The target is a universal stress protein from Alphaproteobacteria.

Target sequence: MPSSRVFLVVVDDSPEMRAALRFACRRARSSGGQVALLRVIEPAEYQHFASIGNLMRQEARQAAEELLDRLAGEVNSVSGHMPVLYVREGDPREELIKVITEEPSISVLVLGADTGSKGPGPLVTALTGKYVGKLRVPVTIVPGSLTAEQIDQIT

Starting binder: GPTVTPEDVERHMAAGLDSANAKDDVPDYIRRLYPVEIDGEPWLASVYYDPKTKEILKIKLMRPPQ

Structure prediction before any mutation:
């Protein structure tokens, strides 16, 4: 049998991320696999402030760690294991590809899609378009409109 | 590999390699979370690794989730 699967979720504050996360946790639980979380801190998140850049960068990193700590607890509760956590600074598309390339244990990418009129979001768009040729793993796209009950029925 | 044991955590804490002494300017890192028992109490050791070298950058002790 191959080694257990590692489901990577890219985390942010969006509702569709929550759907992707639950799907990944449920799949990890049912397959004996694990969840990994990636938070990418974009430099633009703090470049517009009139404050000292190092302080704003540290605040952005602290916020990322607090988010990941909360999500790690949820991942442990739903999937049965603590996740591996990745923190990167840069462009989300580029950093995502780098993590997948550099961490061979990652076997599946799970993305949430915004189901509103503005399209599915920049990562889904990039990874079904320009960046698709750079993927070495399958991508599961989870509609952000799925409820927890609906996700549980299909995992 | 990057396996961390309770003895590794105790060694790093005794050497003063907690969050107060760790270098904070590495932009990218990996965190792994290990349940550990210290003086009969349950903790969660958050171990920070350099993604390139895989060396431990720091260890932070956290309360386990409920």
């Amino acid at each position: 049998m191959p080694s257990s699967r590692v489901f990577l979720v890219v985390v942010d504050d969006s509702p569709e991320m929550r759907a992707a996360l639950r799907f990944a946790c449920r799949r990890a639980r049912s397959s004996g696999g694990q969840v990994a979380l990636l938070r990418v801190i974009e430099p633009a998140e703090y470049q517009h402030f009139a404050s000292i850049g190092n302080l704003m960068r540290q605040e952005a990193r602290q916020a990322a760690e607090e988010l990941l700590d909360r999500l790690a607890g949820e991942v442990n509760s739903v999937s049965g294991h603590m996740p591996v956590l990745y923190v990167r600074e840069g462009d989300p598309r580029e950093e995502l590809i780098k993590v997948i390339t550099e961490e061979p244990s990652i076997s599946v990418l799970v993305l949430g899609a915004d189901t509103g009129s503005k399209g599915p979001g920049p990562l889904v768009t990039a990874l079904t378009g320009k960046y698709v040729g750079k993927l070495r793993v399958p991508v599961t796209i989870v509609p952000g409109s799925l409820t927890a009950e609906q996700i549980d029925q299909i995992t | 590999g990057p396996t961390v044991t309770p003895e590794d955590v105790e060694r790093h804490m005794a050497a003063g390699l907690d969050s107060a002494n760790a270098k904070d300017d590495v932009p990218d890192y990996i965190r792994r979370l290990y349940p550990v028992e210290i003086d009969g109490e349950p903790w969660l050791a958050s171990v920070y690794y350099d993604p390139k070298t895989k060396e431990i950058l720091k260890i932070k002790l956290m309360r386990p989730p409920q």

Every structure and effect described here came from a prediction model, not from measurement.

The first variant changed the binder by Pro27Phe/Asp28Asn/Tyr48Phe/Lys60Pro. Pro27 had a backbone hydrogen bond to target Arg61, while Asp28 lay against target Arg88 and bonded to the backbone of target Glu89. Tyr48 hydrogen-bonded to target Glu65, which Lys60 only grazed. With these edits present, the predicted hold on the target loosened. Phe27 made broader contact and Asn28 kept its hydrogen bond, but Phe48 lost the bond to Glu65 and Pro60 made no lasting contact. The missing hydroxyl or a proline within a strand could have been responsible.

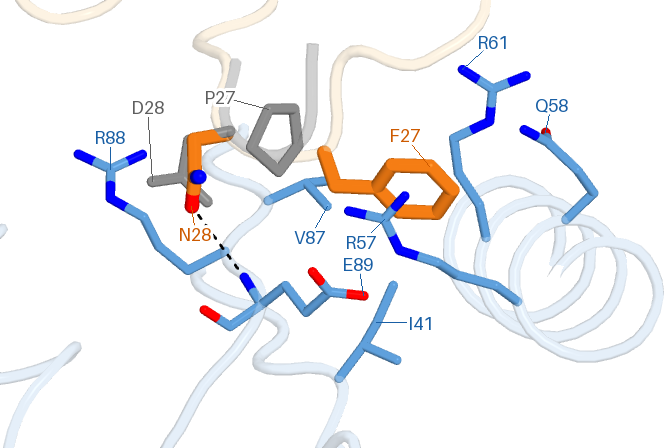
Pro27Phe/Asp28Asn near target Arg57, Arg61, Arg88 and Glu89, with old side chains gray, new ones orange and target residues blue. Each close-up shows one of several predicted models, with close polar atoms joined by dashes; a bond that most other predictions lack is treated as absent in the text.

Asp28Trp/Lys54Arg changed two loop residues: Asp28, beside target Arg88 and Glu89, and Lys54, which formed a salt bridge with target Glu103. Here's what the pair did: it lowered predicted affinity sharply. Arg54 kept the bridge, whereas Trp28 still rested on Arg88 but lost the bond to the Glu89 backbone. Despite small contact gains elsewhere, the bulky tryptophan looked the likelier cause, though it was not tested alone.

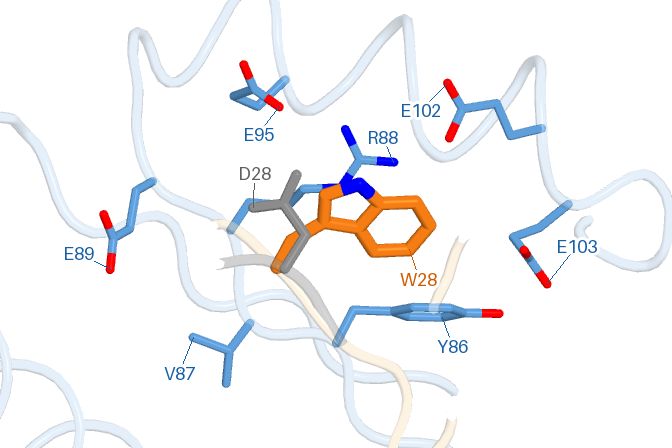
Asp28Trp with target Arg88, Glu89 and Glu95.

Pro65Ala replaced a proline near the binder's C-terminus that sat against target Gly73 and Met82. Against the running best, still the starting design, this variant lost on predicted affinity. Ala65 had no consistent contact with the target, suggesting that the ring had supplied useful nonpolar surface, held the tail in place, or both.

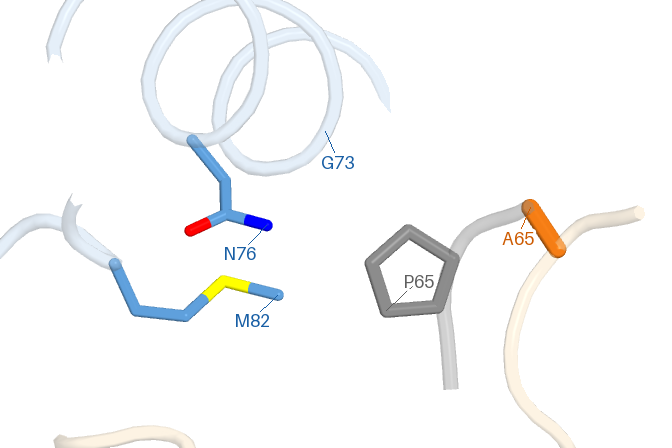
Pro65Ala with target Gly73, Asn76 and Met82.

Next came Pro27Tyr/Arg32Val/Leu44Val/Tyr48Ile. On the target, the Pro27 backbone bonded to Arg61, Arg32 leaned on Val84, Leu44 touched Met82 and Tyr48 bonded to Glu65. With this set in place, the modelled grip weakened. Tyr27 added a hydrogen bond to target Arg57, but both valines hardly reached their partners, Ile48 lost Glu65, and binder Met62 came away from target Asp69. The shorter side chains probably gave up more than the new tyrosine added.

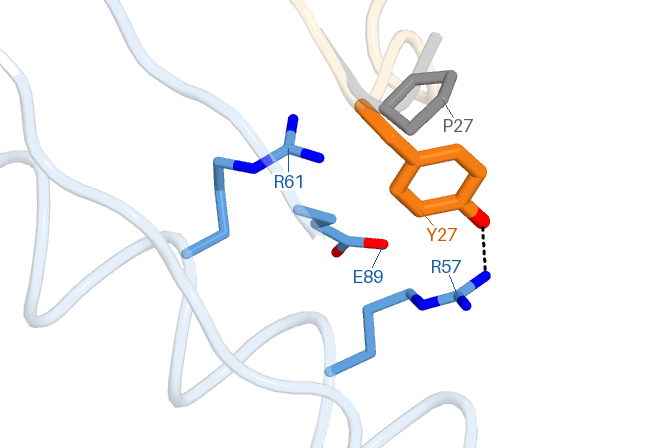
Pro27Tyr with target Arg57, Arg61 and Glu89.

Tyr29Glu/Ile30Val/Arg31Glu/Leu33Ala rewrote the binder's first strand. Tyr29 and Arg31 paired backbone to backbone with target Val87 and Leu85, and their side chains bonded to target Glu65 and Asp69 on a helix. Ile30 and Leu33 covered target Tyr86 and Met82. The effect was a large drop in predicted affinity, and the binder could no longer be placed reliably. Two new carboxylates facing an acidic patch would plausibly be repelled, and trimming the hydrophobic residues may have added to the loss.

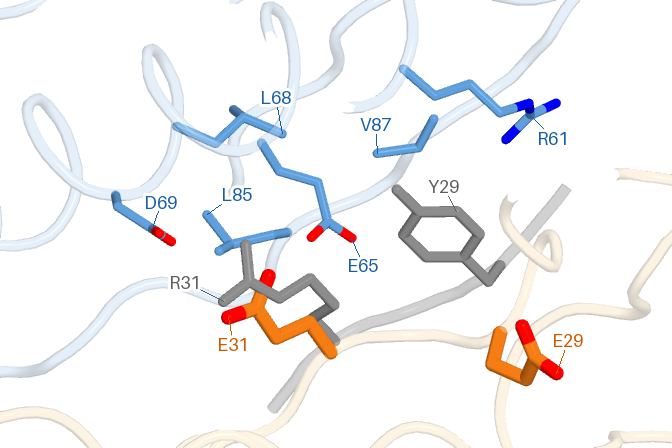
Arg31Glu and Tyr29Glu, laid onto the earlier design's pose, with target Glu65, Asp69, Leu85 and Val87.

Val47Ser altered a residue in the binder's second strand that had no regular contact with the target. Against the running best, this variant won on predicted affinity, and the edit was carried forward. Ser47 did not engage the target either, so the contacts did not explain the gain.

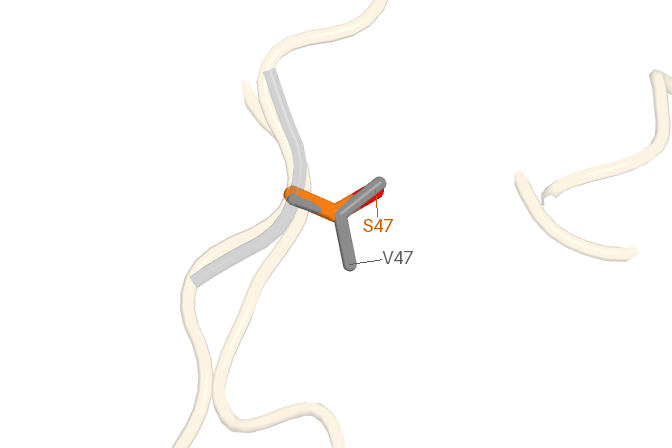
Val47Ser, with no target residue close enough to be drawn.

On that new background, Arg32Val was tried alone, at a position where the arginine now only brushed target Val84. With valine there, the predicted hold loosened greatly. Val32 was out of contact, but losing so faint a touch hardly accounted for an effect of this size.

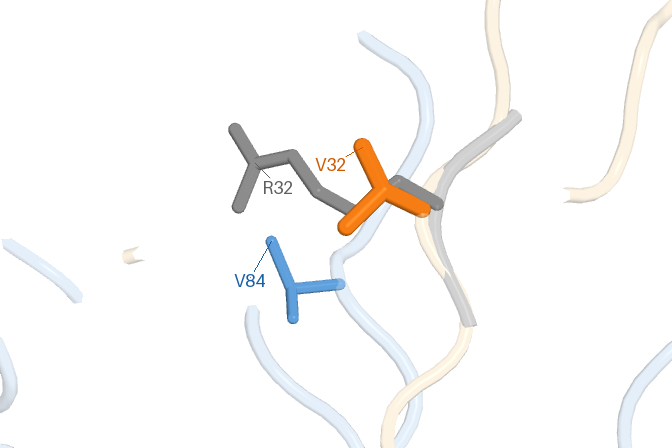
Arg32Val with target Val84.

Arg31Phe replaced an arginine that, in the running best, formed salt bridges with both target Glu65 and Asp69 and paired with the backbone of target Leu85. Here's what it did to this binder: computed affinity fell steeply. No dependable binding arrangement emerged. A phenyl ring offers bulk but neither charge nor hydrogen bond donors, so it was probably a poor match for the two carboxylates.

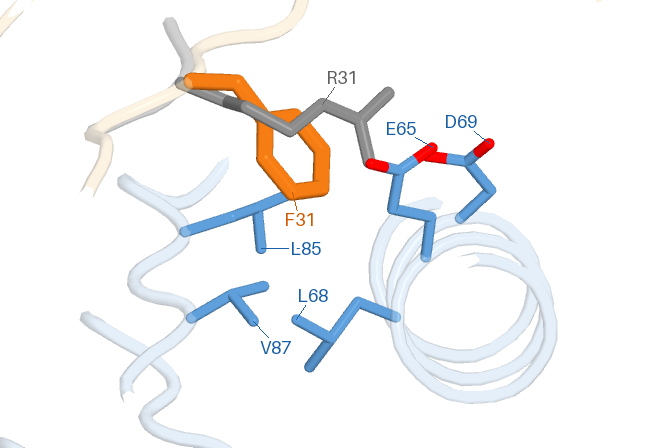
Arg31Phe with target Glu65, Leu68, Asp69 and Leu85.

Tyr29Leu/Arg31Met exchanged the same arginine together with the tyrosine that bonded to target Glu65 and lay on target Val87. Against the running best, the variant lost heavily on predicted affinity. Its position on the target was uncertain. Methionine is long and flexible like arginine, but both replacements are nonpolar, which again suggested that the acidic helix needed polar partners.

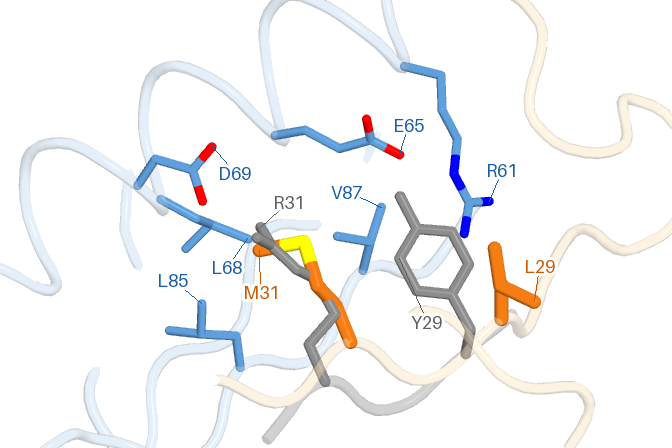
Arg31Met and Tyr29Leu with target Arg61, Glu65, Asp69 and Val87.

Leu33Ile swapped the leucine resting on target Met82 for its isomer. With isoleucine present, the hold was predicted to loosen. Ile33 still touched Met82, and binder Lys60 even gained a salt bridge to target Asp69, so the contacts gave no clear reason. Branching closer to the backbone may have fitted this spot less well.

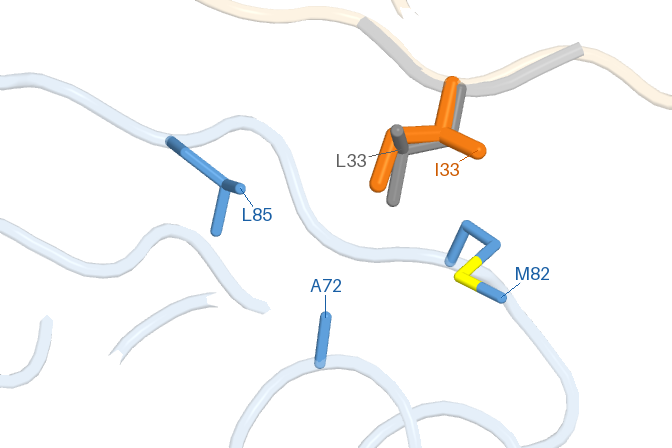
Leu33Ile with target Ala72, Met82 and Leu85.

Met13Val/Ala22Leu/Pro27Arg/Arg32Val followed. Met13 and Ala22 had no stable target contacts, Pro27 touched target Glu89 and bonded through its backbone to target Arg61, and Arg32 skimmed target Val84. Together the edits raised predicted affinity, and all four joined the running best. Leu22 reached target Arg61 and Arg27 lay against Glu89. The backbones of binder Asp24 and Val26 bonded to target Arg57, and binder Leu33 picked up target Leu85. A better seated loop, with a positive charge near Glu89, may have helped, but no single edit could be credited. Arg32Val, so costly alone, was tolerated in this company.

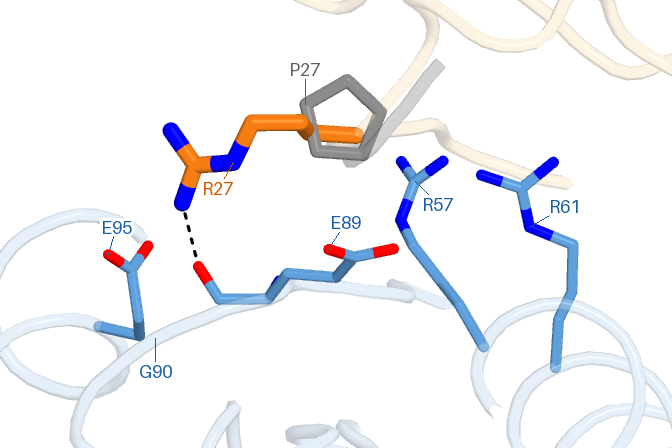
Pro27Arg with target Arg57, Arg61, Glu89 and Glu95.

Tyr29Phe removed just the hydroxyl from a tyrosine that sat among target Arg61, Glu65 and Val87 and hydrogen-bonded to Glu65. Against the running best, this variant came out behind on modelled affinity. Phe29 kept the ring contacts and backbone pairing, but the bond to Glu65 disappeared, and binder Arg31 no longer lay snugly against that glutamate. The hydroxyl therefore seemed to contribute something the ring alone could not.

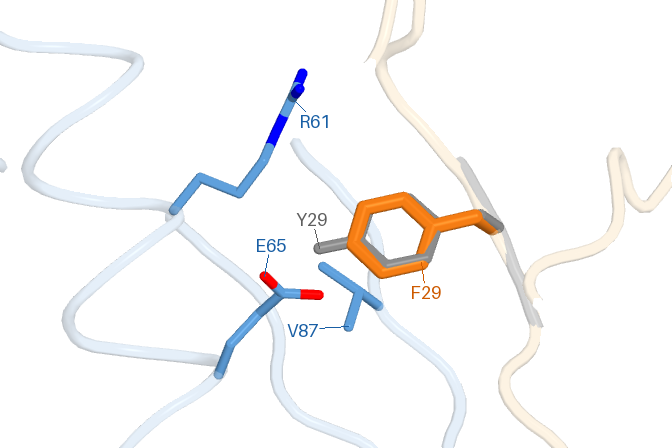
Tyr29Phe with target Arg61, Glu65 and Val87.

Asp18Asn/Tyr49Leu changed a binder loop residue and a second-strand residue, neither in sustained contact with the target. With both edits present, the predicted hold tightened, and this variant became the running best. The new side chains also stayed off the target, while binder Leu22 lost its contact with target Arg61 and binder Val26 its bond to target Arg57. Nothing in the contacts accounted for the improvement, which may have arisen within the binder's own fold.

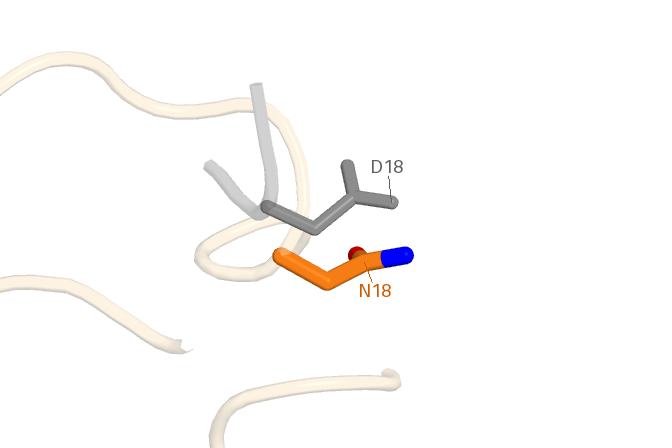
Asp18Asn, with no target residue near enough to appear.

In Pro2Tyr/Val26Tyr/Arg31His/Lys54Val, the outgoing Pro2 had only glancing contact with target Val84, Tyr86 and Glu103, and the Val26 backbone bonded to target Arg61. Arg31 bridged target Glu65 and Asp69, and Lys54 bridged target Glu103. Here's what the combination did: it cut expected affinity severely. The prediction found no convincing placement. Histidine is shorter than arginine and mostly neutral, and valine is uncharged, so the loss of salt bridges was a reasonable suspect.

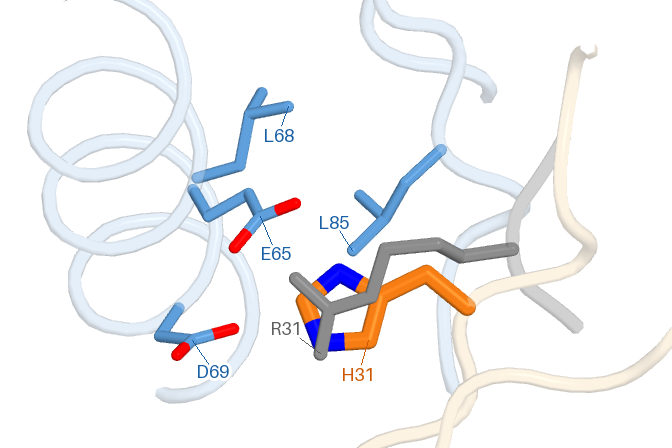
Arg31His with target Glu65, Leu68, Asp69 and Leu85.

Asp24Asn/Tyr29Gln/Leu44Asp/Lys60Phe involved Asp24, by now without a firm target contact, and Tyr29, bonded to target Glu65 and Val87. Leu44 touched target Met82, and Lys60 now formed a salt bridge with target Asp69. Against the running best, the variant lost by a wide margin on predicted affinity. Its docking was too uncertain to read contacts from. Removing the aromatic ring, putting a charge beside the methionine and depriving Asp69 of a partner could each have contributed.

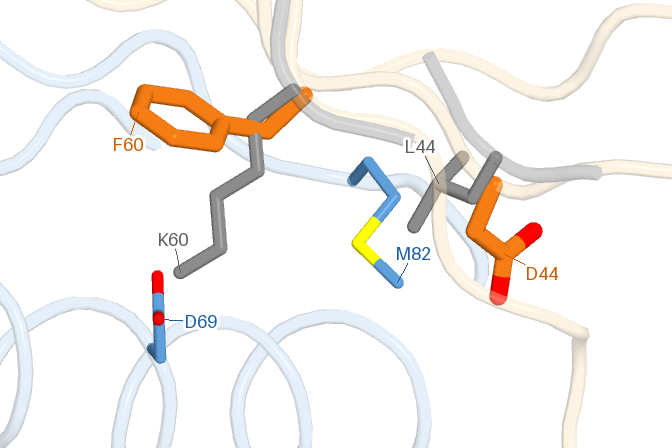
Lys60Phe and Leu44Asp, laid onto the earlier design's pose, with target Asp69 and Met82.

Asp24Glu/Arg31Val lengthened that same loop aspartate and replaced the arginine spanning target Glu65 and Asp69. With these edits present, the computed hold became far weaker. Glu24 only grazed the target around Arg57 and Arg61, and binder Pro51 gained a contact with target Arg88. Val31 kept its backbone bond and contact with target Leu85, but the salt bridges were gone. In line with the other replacements of Arg31, this suggested that strand pairing was not enough without the charged side chain.

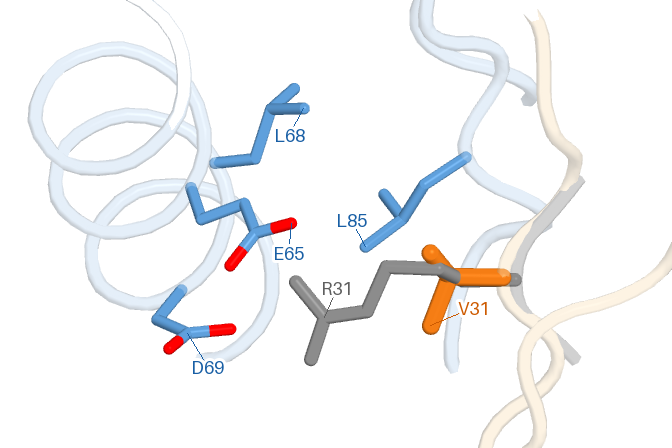
Arg31Val with target Glu65, Leu68, Asp69 and Leu85.

The best design overall was the Asp18Asn/Tyr49Leu variant, which also inherited Val47Ser and Met13Val/Ala22Leu/Pro27Arg/Arg32Val. It was predicted to bind far better than the start, with a confidently modelled interface.

Its sequence: GPTVTPEDVERHVAAGLNSANLKDDVRDYIRVLYPVEIDGEPWLASSYLDPKTKEILKIKLMRPPQ

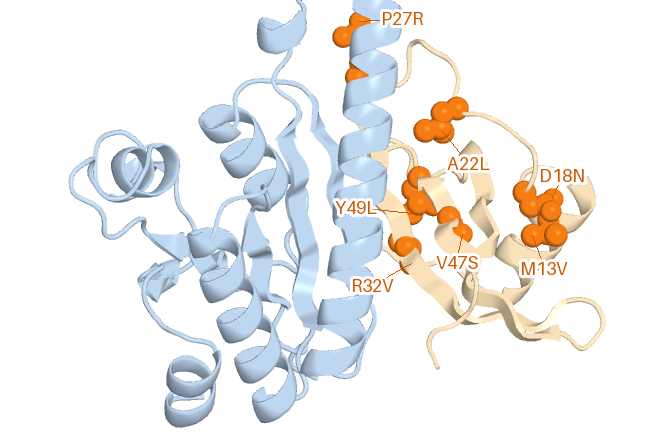
The whole final complex, with the target pale blue, the binder pale orange and side chains that differ from the start as orange spheres.

For this target, the predictions favored a binder strand that paired with target Leu85 and Val87 while presenting polar side chains to the acidic helix beside them. Binder position 31 called for arginine, bridging target Glu65 and Asp69, and every variant that replaced it fared far worse. Position 29 called for tyrosine, hydroxyl included. Binder Tyr48 and Lys60 served the same acidic patch, although neither was changed in isolation.

Around that core, the preferred design put nonpolar Leu33, Leu44 and Pro65 against target Met82, and Ile30 against target Tyr86. In the binder's loops, Asp28 bonded to the backbone of target Glu89, Arg27 formed a salt bridge with that glutamate despite the nearby positive charge of target Arg57, and Lys54 paired with target Glu103.

The predictions argued against neutral or acidic replacements for Arg31, against shrinking or reshaping the side chains around target Met82 and, less certainly, against a bulky residue at binder position 28. They favored keeping those contacts intact while varying the loop before the first strand and positions off the interface, judging each edit in the background where it would be used.